# Shaping a minibinder for a Pedobacter sigma factor

The target is an ECF-subfamily RNA polymerase sigma-70 factor from Pedobacter, possibly one domain of it. Its binding site is mostly helical, mixing aromatic and positively charged side chains beside a loop.

Target sequence: MSPYNQESETQLLVLVREGDHAAFNEVYNRLYRALFGYAYHMIDDKFVCDDMVQDVFSWFWEHRAYHQINNLKSYLLAAIKYQAAKYIRRGMIRENHVLASLNTTSFTINDESLEFKELQAVINSSIHQLPEKCKEIFRMSREEQLSNREIAAKLGISEGTVAVQIKRALGKLRENLGNMHFWMYFFL

The starting binder has 63 residues and meets the site with two helices and their connecting loop.

Starting sequence: MKMTLEEAEEEIDDAGEAALDRFLEKISRGRDPTADELFEFDLALTEAFDEAEERVKRRLRRQ

Computed backbone of the complex, before any changes:
Amino acid sequence: MSPYNQESETQLLVLVREGDHAAFNEVYNRLYRALFGYAYHMIDDKFVCDDMVQDVFSWFWEHRAYHQINNLKSYLLAAIKYQAAKYIRRGMIRENHVLASLNTTSFTINDESLEFKELQAVINSSIHQLPEKCKEIFRMSREEQLSNREIAAKLGISEGTVAVQIKRALGKLRENLGNMHFWMYFFL
Amino acid sequence: MKMTLEEAEEEIDDAGEAALDRFLEKISRGRDPTADELFEFDLALTEAFDEAEERVKRRLRRQ
Repeated sequence: MSPYNQESETQLLVLVREGDHAAFNEVYNRLYRALFGYAYHMIDDKFVCDDMVQDVFSWFWEHRAYHQINNLKSYLLAAIKYQAAKYIRRGMIRENHVLASLNTTSFTINDESLEFKELQAVINSSIHQLPEKCKEIFRMSREEQLSNREIAAKLGISEGTVAVQIKRALGKLRENLGNMHFWMYFFL
Repeated sequence: MKMTLEEAEEEIDDAGEAALDRFLEKISRGRDPTADELFEFDLALTEAFDEAEERVKRRLRRQ
């Protein structure tokens, strides 16, 4: 049990910046499951996701004094997105693991997290409400993880048109989901 | 001087990290990023990687 289980995120960040390991462990305990679930949606490999989350927390610890962090969850989710993009670009998962996960419309992010199950249901309902062309492009981008260039080539349209359609799809999803739920889905 | 594979990968990684650092500096204290800010980050990250990969490919073709 952490000596800091009652402290606010802001209070913990001050302590972490000063090198307090117990505060760092409390941050890890509060956010690990959310970060792992987010990573797992991008990379369907539990061991890679666990390593990635640990790398992000190690990076956070090493850089604790360098950045002014006032929204820790957004900060760590952005770092996870960077690590996942780097991993995918090195071509280790693109063909086999991502394609296998795209055979389903949703994942169980965390079997013990009711909030993620409810989020998945709202996301799936919102995707069904998208216009068919927006839906197709959006699924290619988020579920098949194709670049805008690859989507444009597949559909015979410009990269600019792809970007416009993705922006429209994200705008409609934001209307349905609120900012924090939208943040989690956007980085899928 | 010939570019090694490791140097190529480091240049690509550094470009993505620079895009991450710019986003982290940009996000507002104490509030969630907007959907537009998240979209711009994703685009900036993709463009940074794409541009670095193209620069590396051009150098590798010349050696």

All complexes here are computer models, so the structures and binding outcomes are predictions rather than measurements. Each step applies replacements to the binder and compares the result with the working design, the best one so far.

## Step 1: p.Gly16Val and p.Leu24Gly

What happens when the first helix gains one side chain and loses another?

Prediction: The effect is negative. Leu24 rests against the target's Tyr75, while Gly16 only grazes its Tyr82. The variant cannot be placed reliably, but glycine plausibly costs both packing and helix stability.

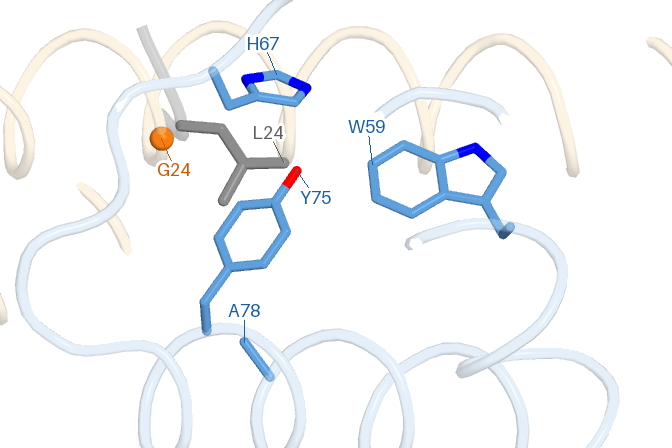
Binder p.Leu24Gly near target Trp59, His67, Tyr75 and Ala78, with the old side chain gray, the new one orange and target residues blue. The close-ups each come from a single predicted structure, whose polar contacts are dashed; the description keeps to bonds found in a majority of the models.

## Step 2: p.Glu9Gly, p.Ala35Tyr and p.Leu38Phe

How do a first-helix glycine and two second-helix rings fare?

Prediction: Together they have a negative effect, leaving the binding mode uncertain. Originally, Glu9 skims the target's Arg90, Ala35 meets its Arg174, and Leu38 lies against its Phe182, Trp183 and Phe186. The larger rings may crowd this patch.

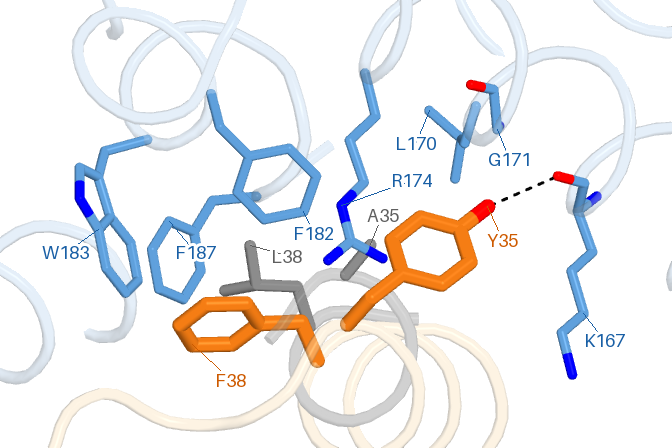
Binder p.Ala35Tyr and p.Leu38Phe near target Arg174, Phe182 and Trp183.

## Step 3: p.Asp32Phe, p.Phe39Met and p.Glu54Arg

What follows from changing the loop and second helix together?

Prediction: The effect is negative, and no dependable complex emerges. Phenylalanine cannot reproduce Asp32's side-chain hydrogen bonding near the target's Asn71, which may matter. Methionine also replaces a ring lying against target Ile166, Lys167, Leu170 and Phe186. Glu54 has no lasting contact to lose.

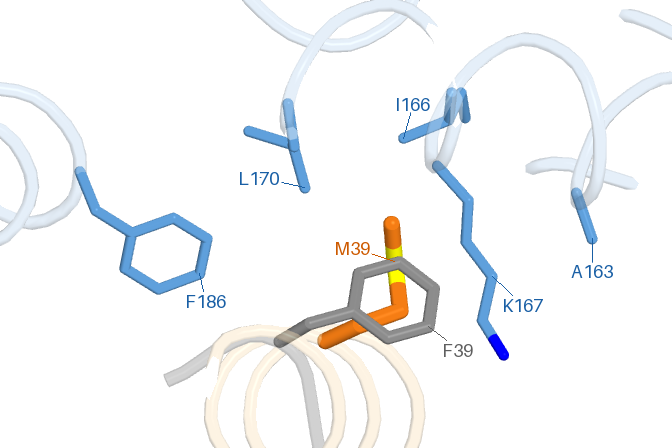
Binder p.Phe39Met near target Ile166, Lys167, Leu170 and Phe186.

## Step 4: p.Asp21Gly and p.Leu45Glu

What if an acid leaves the first helix and another enters the second?

Prediction: This pair has a negative effect, with the binder's placement unresolved. Asp21 makes no consistent contact, but Leu45 sits against the target's Lys81 and Tyr82. Despite that lysine, burying a charge here may be costly.

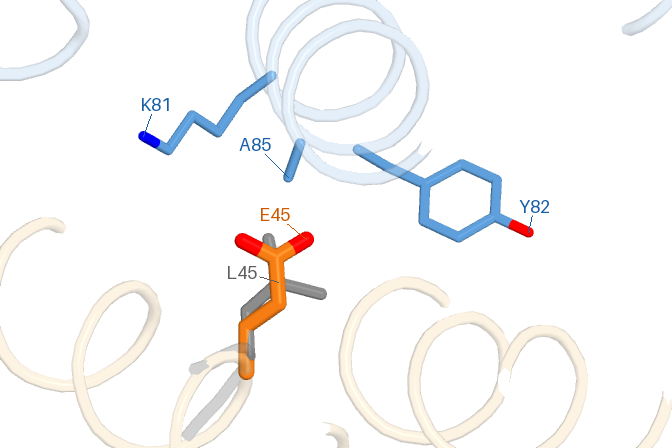
Binder p.Leu45Glu, overlaid on the earlier pose, beside target Lys81, Tyr82 and Ala85.

## Step 5: p.Asp13Leu and p.Thr46Met

How does the interface take two more hydrophobic side chains?

Prediction: The effect is negative. Asp13 forms a salt bridge with the target's Arg90, touches its Lys86 and has a backbone-mediated hydrogen bond with its Tyr82; Thr46 just brushes its Arg89. The new arrangement is uncertain, but losing the charge pair is a likely cost.

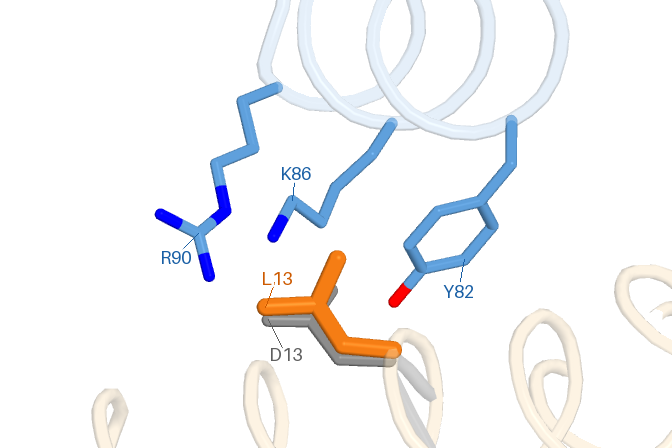
Binder p.Asp13Leu, overlaid on the earlier pose, beside target Tyr82, Lys86 and Arg90.

## Step 6: p.Phe49His and p.Glu53Gln

What do histidine and glutamine do late in the second helix?

Prediction: Their joint effect is negative, without a trustworthy pose. Phe49 nestles among the target's Tyr82, Ala85, Lys86 and Arg89, and Glu53 pairs with that arginine. A smaller, polar ring and a neutral amide could weaken both interactions.

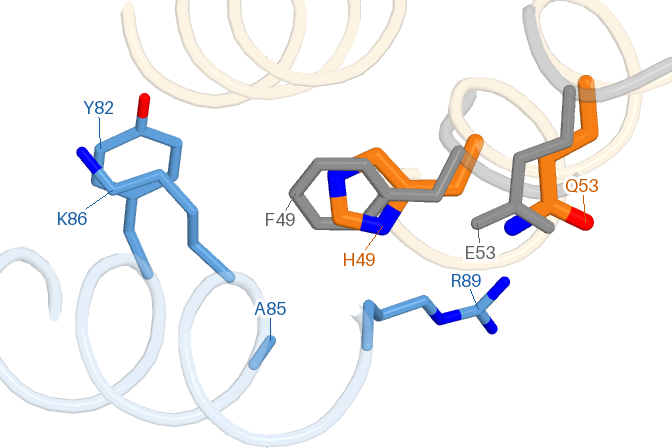
Binder p.Phe49His and p.Glu53Gln, overlaid on the earlier pose, near target Tyr82, Lys86 and Arg89.

## Step 7: p.Phe39Leu and p.Glu53Asp

What comes of shortening two second-helix side chains?

Prediction: The effect is about neutral. Leu39 keeps only target Leu170 from the ring's former partners, and Asp53 loses the salt bridge to target Arg89. The binder's Asp42 gains one with target Arg142, perhaps compensating. The starting sequence remains the working design.

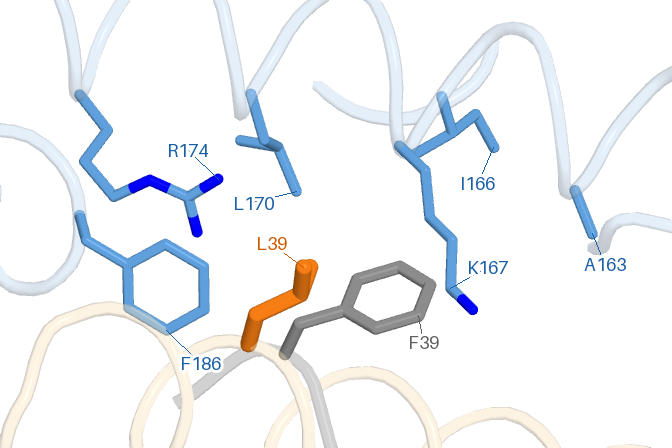
Binder p.Phe39Leu near target Ile166, Lys167, Leu170 and Phe186.

## Step 8: p.Glu9Leu, p.Arg31Asn and p.Asp32Ser

How does an early leucine combine with two small polar loop residues?

Prediction: The effect is positive, and all three enter the working design. Where Glu9 hardly reached, Leu9 packs against the target's Arg90 and Ile93. Ser32 preserves the hydrogen bond to target Asn71, while Asn31 loses Arg31's backbone-mediated bond to it. Leucine suits isoleucine and arginine's hydrocarbon stem, though its contribution is not isolated.

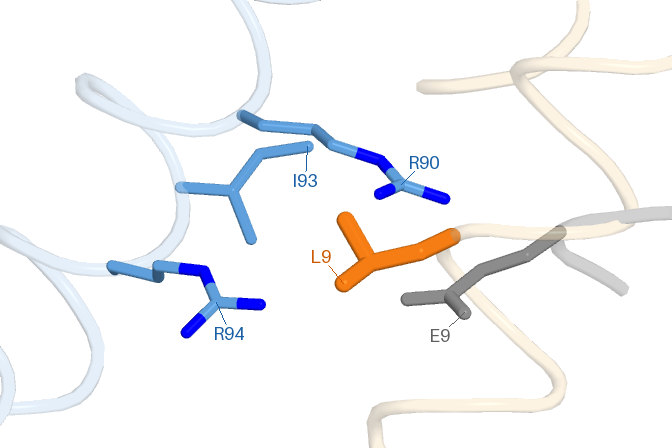
Binder p.Glu9Leu beside target Arg90, Ile93 and Arg94.

## Step 9: p.Ser32Lys and p.Ala35Ser

What about lysine in the loop and serine just beyond it?

Prediction: A negative effect results, with no clear docking position. Ser32 bonds to the target's Asn71, and Ala35 now touches its Phe182. Long, flexible lysine may hold that bond poorly, and serine brings polarity to an aromatic contact.

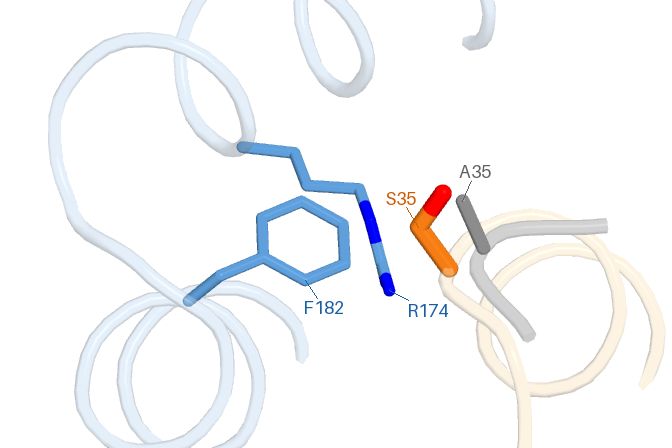
Binder p.Ala35Ser, overlaid on the earlier pose, near target Arg174 and Phe182.

## Step 10: p.Gly16Trp, p.Ile27Thr and p.Pro33Trp

How do two tryptophans and a threonine fit?

Prediction: The effect is strongly negative, and the pose is unreliable. Gly16 lies close to the target's Tyr82, where there may be little room for a side chain. Ile27 and Pro33 both contact target Ser74, so that packing may suffer too.

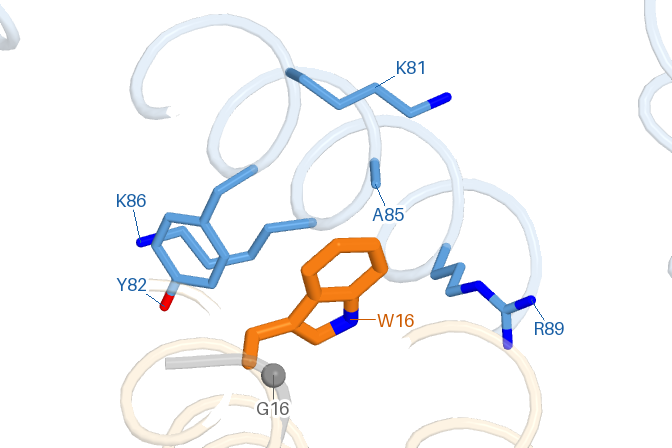
Binder p.Gly16Trp, overlaid on the earlier pose, near target Tyr82, Ala85 and Lys86.

## Step 11: p.Leu9Lys, p.Asp42Glu and p.Phe49Leu

What follows from adding a positive charge, lengthening an acid and removing a ring?

Prediction: The combined effect is strongly negative, and the model settles on no convincing complex. Lys9 may be repelled by the target's Arg90, leucine offers less surface than Phe49 beside target Tyr82, and glutamate could disturb Asp42's salt bridge to target Lys81.

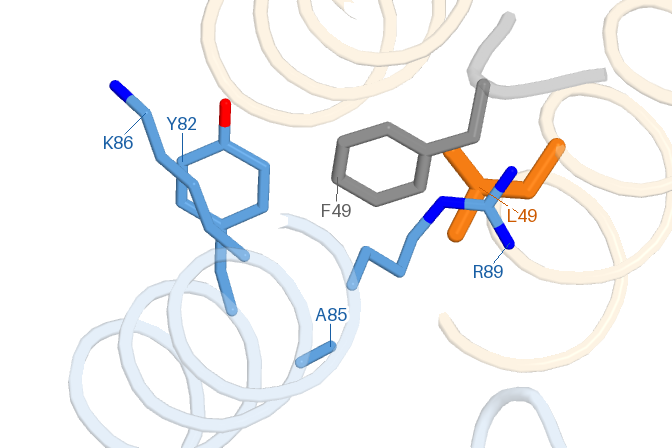
Binder p.Phe49Leu among target Tyr82, Ala85, Lys86 and Arg89.

## Step 12: p.Glu25Asp and p.Leu38Gln

What do a shorter acid and a new amide bring?

Prediction: The effect is strongly positive, and both join the working design. Leu38 had packed against target Trp183 and Phe187; as the binder shifts, Gln38 only grazes target Lys81. Asp25 brushes target His67, where Glu25 had no stable partner. Binder Glu53 gains target Ile93, while binder Asp42 leaves target Phe186. These contacts hardly explain so large a gain; the repositioning may matter more.

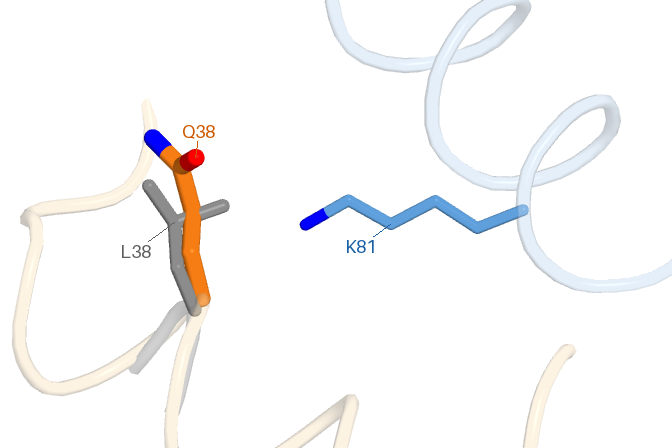
Binder p.Leu38Gln near target Lys81, with the old binder overlaid on the new pose.

## Step 13: p.Asp21Met and p.Gly30Gln

How do longer side chains in the first helix and loop behave?

Prediction: Their effect is positive, and the working design takes both. Asp21 only skimmed the target's Trp59 and His67, whereas Met21 packs against both and its Tyr66, plausibly because a flexible nonpolar chain fits well among rings. Gln30 retains the backbone-mediated bond to target Asn70. The pose shifts again: binder Asp25 and Asn31 gain hydrogen bonds to target His67 and Asn71, respectively, while binder Ser28 leaves target Gln68.

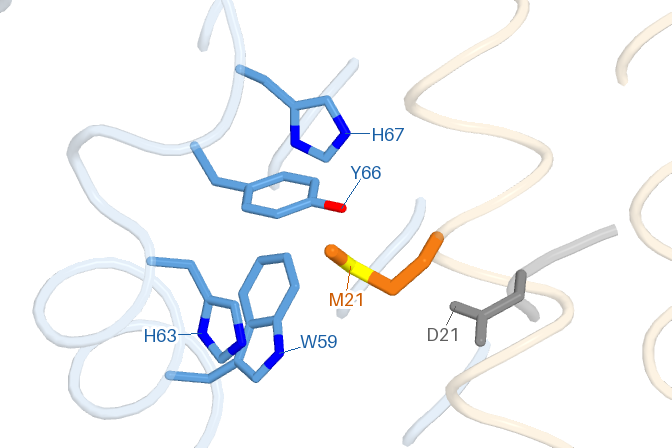
Binder p.Asp21Met among target Trp59, His63, Tyr66 and His67.

## Step 14: p.Phe39Glu and p.Phe49Trp

What if one phenylalanine becomes an acid and another a larger ring?

Prediction: The effect is essentially neutral, so neither is kept. Glu39 trades packing against the target's Lys167 for a salt bridge with it. Trp49 keeps the old ring's partners and adds target Phe187, but binder Glu17 loses its packing against target Tyr82. Gains and losses may cancel.

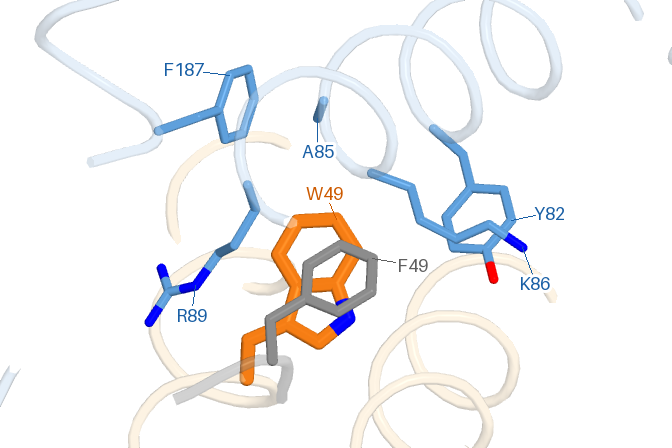
Binder p.Phe49Trp among target Tyr82, Ala85, Lys86, Arg89 and Phe187.

## Step 15: p.Gly16Ser, p.Phe39Tyr and p.Phe41Gly

How do two added hydroxyls and a new glycine play out?

Prediction: The effect is strongly negative, leaving the binder's position in doubt. Glycine removes Phe41's packing against target Ala78 and Lys81 and may loosen the helix. Ser16 could also crowd target Tyr82, while the role of Tyr39, replacing a contact with target Lys167, is unclear.

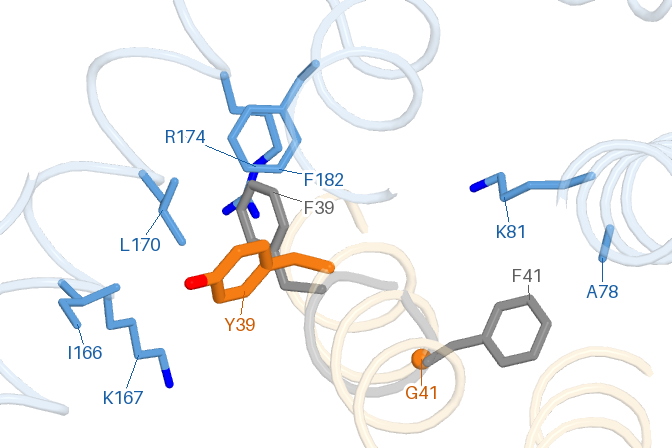
Binder p.Phe39Tyr and p.Phe41Gly near target Ala78, Lys81, Lys167 and Leu170.

## Step 16: p.Leu20Asn, p.Phe23Leu and p.Leu43Met

What happens when hydrophobic positions change on both helices?

Prediction: A strongly negative effect follows. Leu20 contacts target Trp59, Ala78, Ala79 and Tyr82, but Asn20 keeps only the tyrosine. Leu23 loses Phe23's hold on target Ala78, and binder Glu17 loses its bond to target Trp59. Met43 packs against target Lys167, Leu170 and Phe186, beyond Leu43's light touch, yet this apparently cannot offset the first helix's losses.

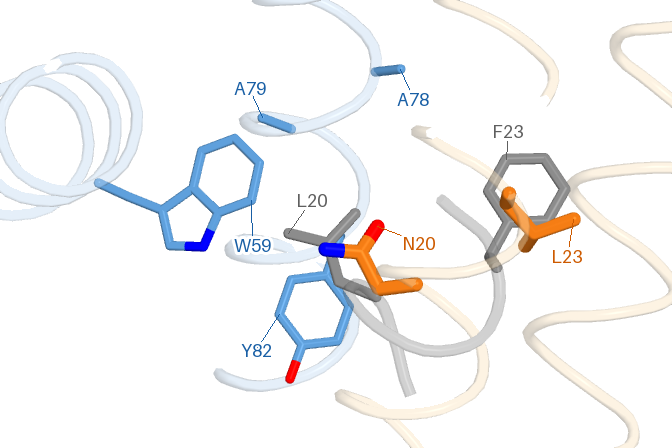
Binder p.Leu20Asn and p.Phe23Leu near target Trp59, Ala78, Ala79 and Tyr82.

## What this target wants from a binder

The best design overall comes from step 13 and also carries the replacements of steps 8 and 12. Its predicted binding is far better than the start's, with a confidently modeled interface.

Final sequence: MKMTLEEALEEIDDAGEAALMRFLDKISRQNSPTADEQFEFDLALTEAFDEAEERVKRRLRRQ

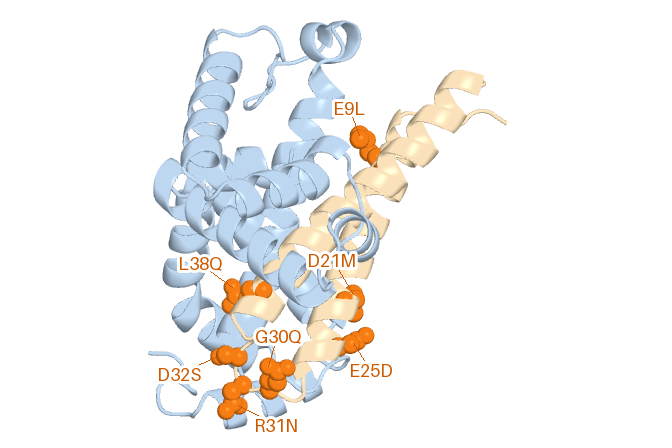
The final complex, with the target pale blue, the binder pale orange and side chains that differ from the start as orange spheres.

Replacements always came in groups, so lessons about single positions are inferences. The predictions favor a hydrophobic face, with binder Leu20, Met21, Phe23, Leu24, Phe41 and Leu45 covering the target surface around Trp59, Tyr75, Ala78 and Tyr82. They also favor a large aromatic at binder position 49 and leucine at 9, beside target Ile93.

Around that face, the models favor acids opposite positive charges: binder Asp13 with target Arg90, Asp42 with target Lys81, and Asp50 and Glu53 with target Arg89. Binder Asp25 and Ser32 supply short hydrogen-bonding groups for target His67 and Asn71. Glutamine appears to suit binder position 38, and position 39 can accept leucine or glutamate.

The predictions argue against enlarging binder Gly16, placing bulky or long residues at 32, adding positive charge at 9, or swapping the central hydrophobic side chains for glycine or polar residues.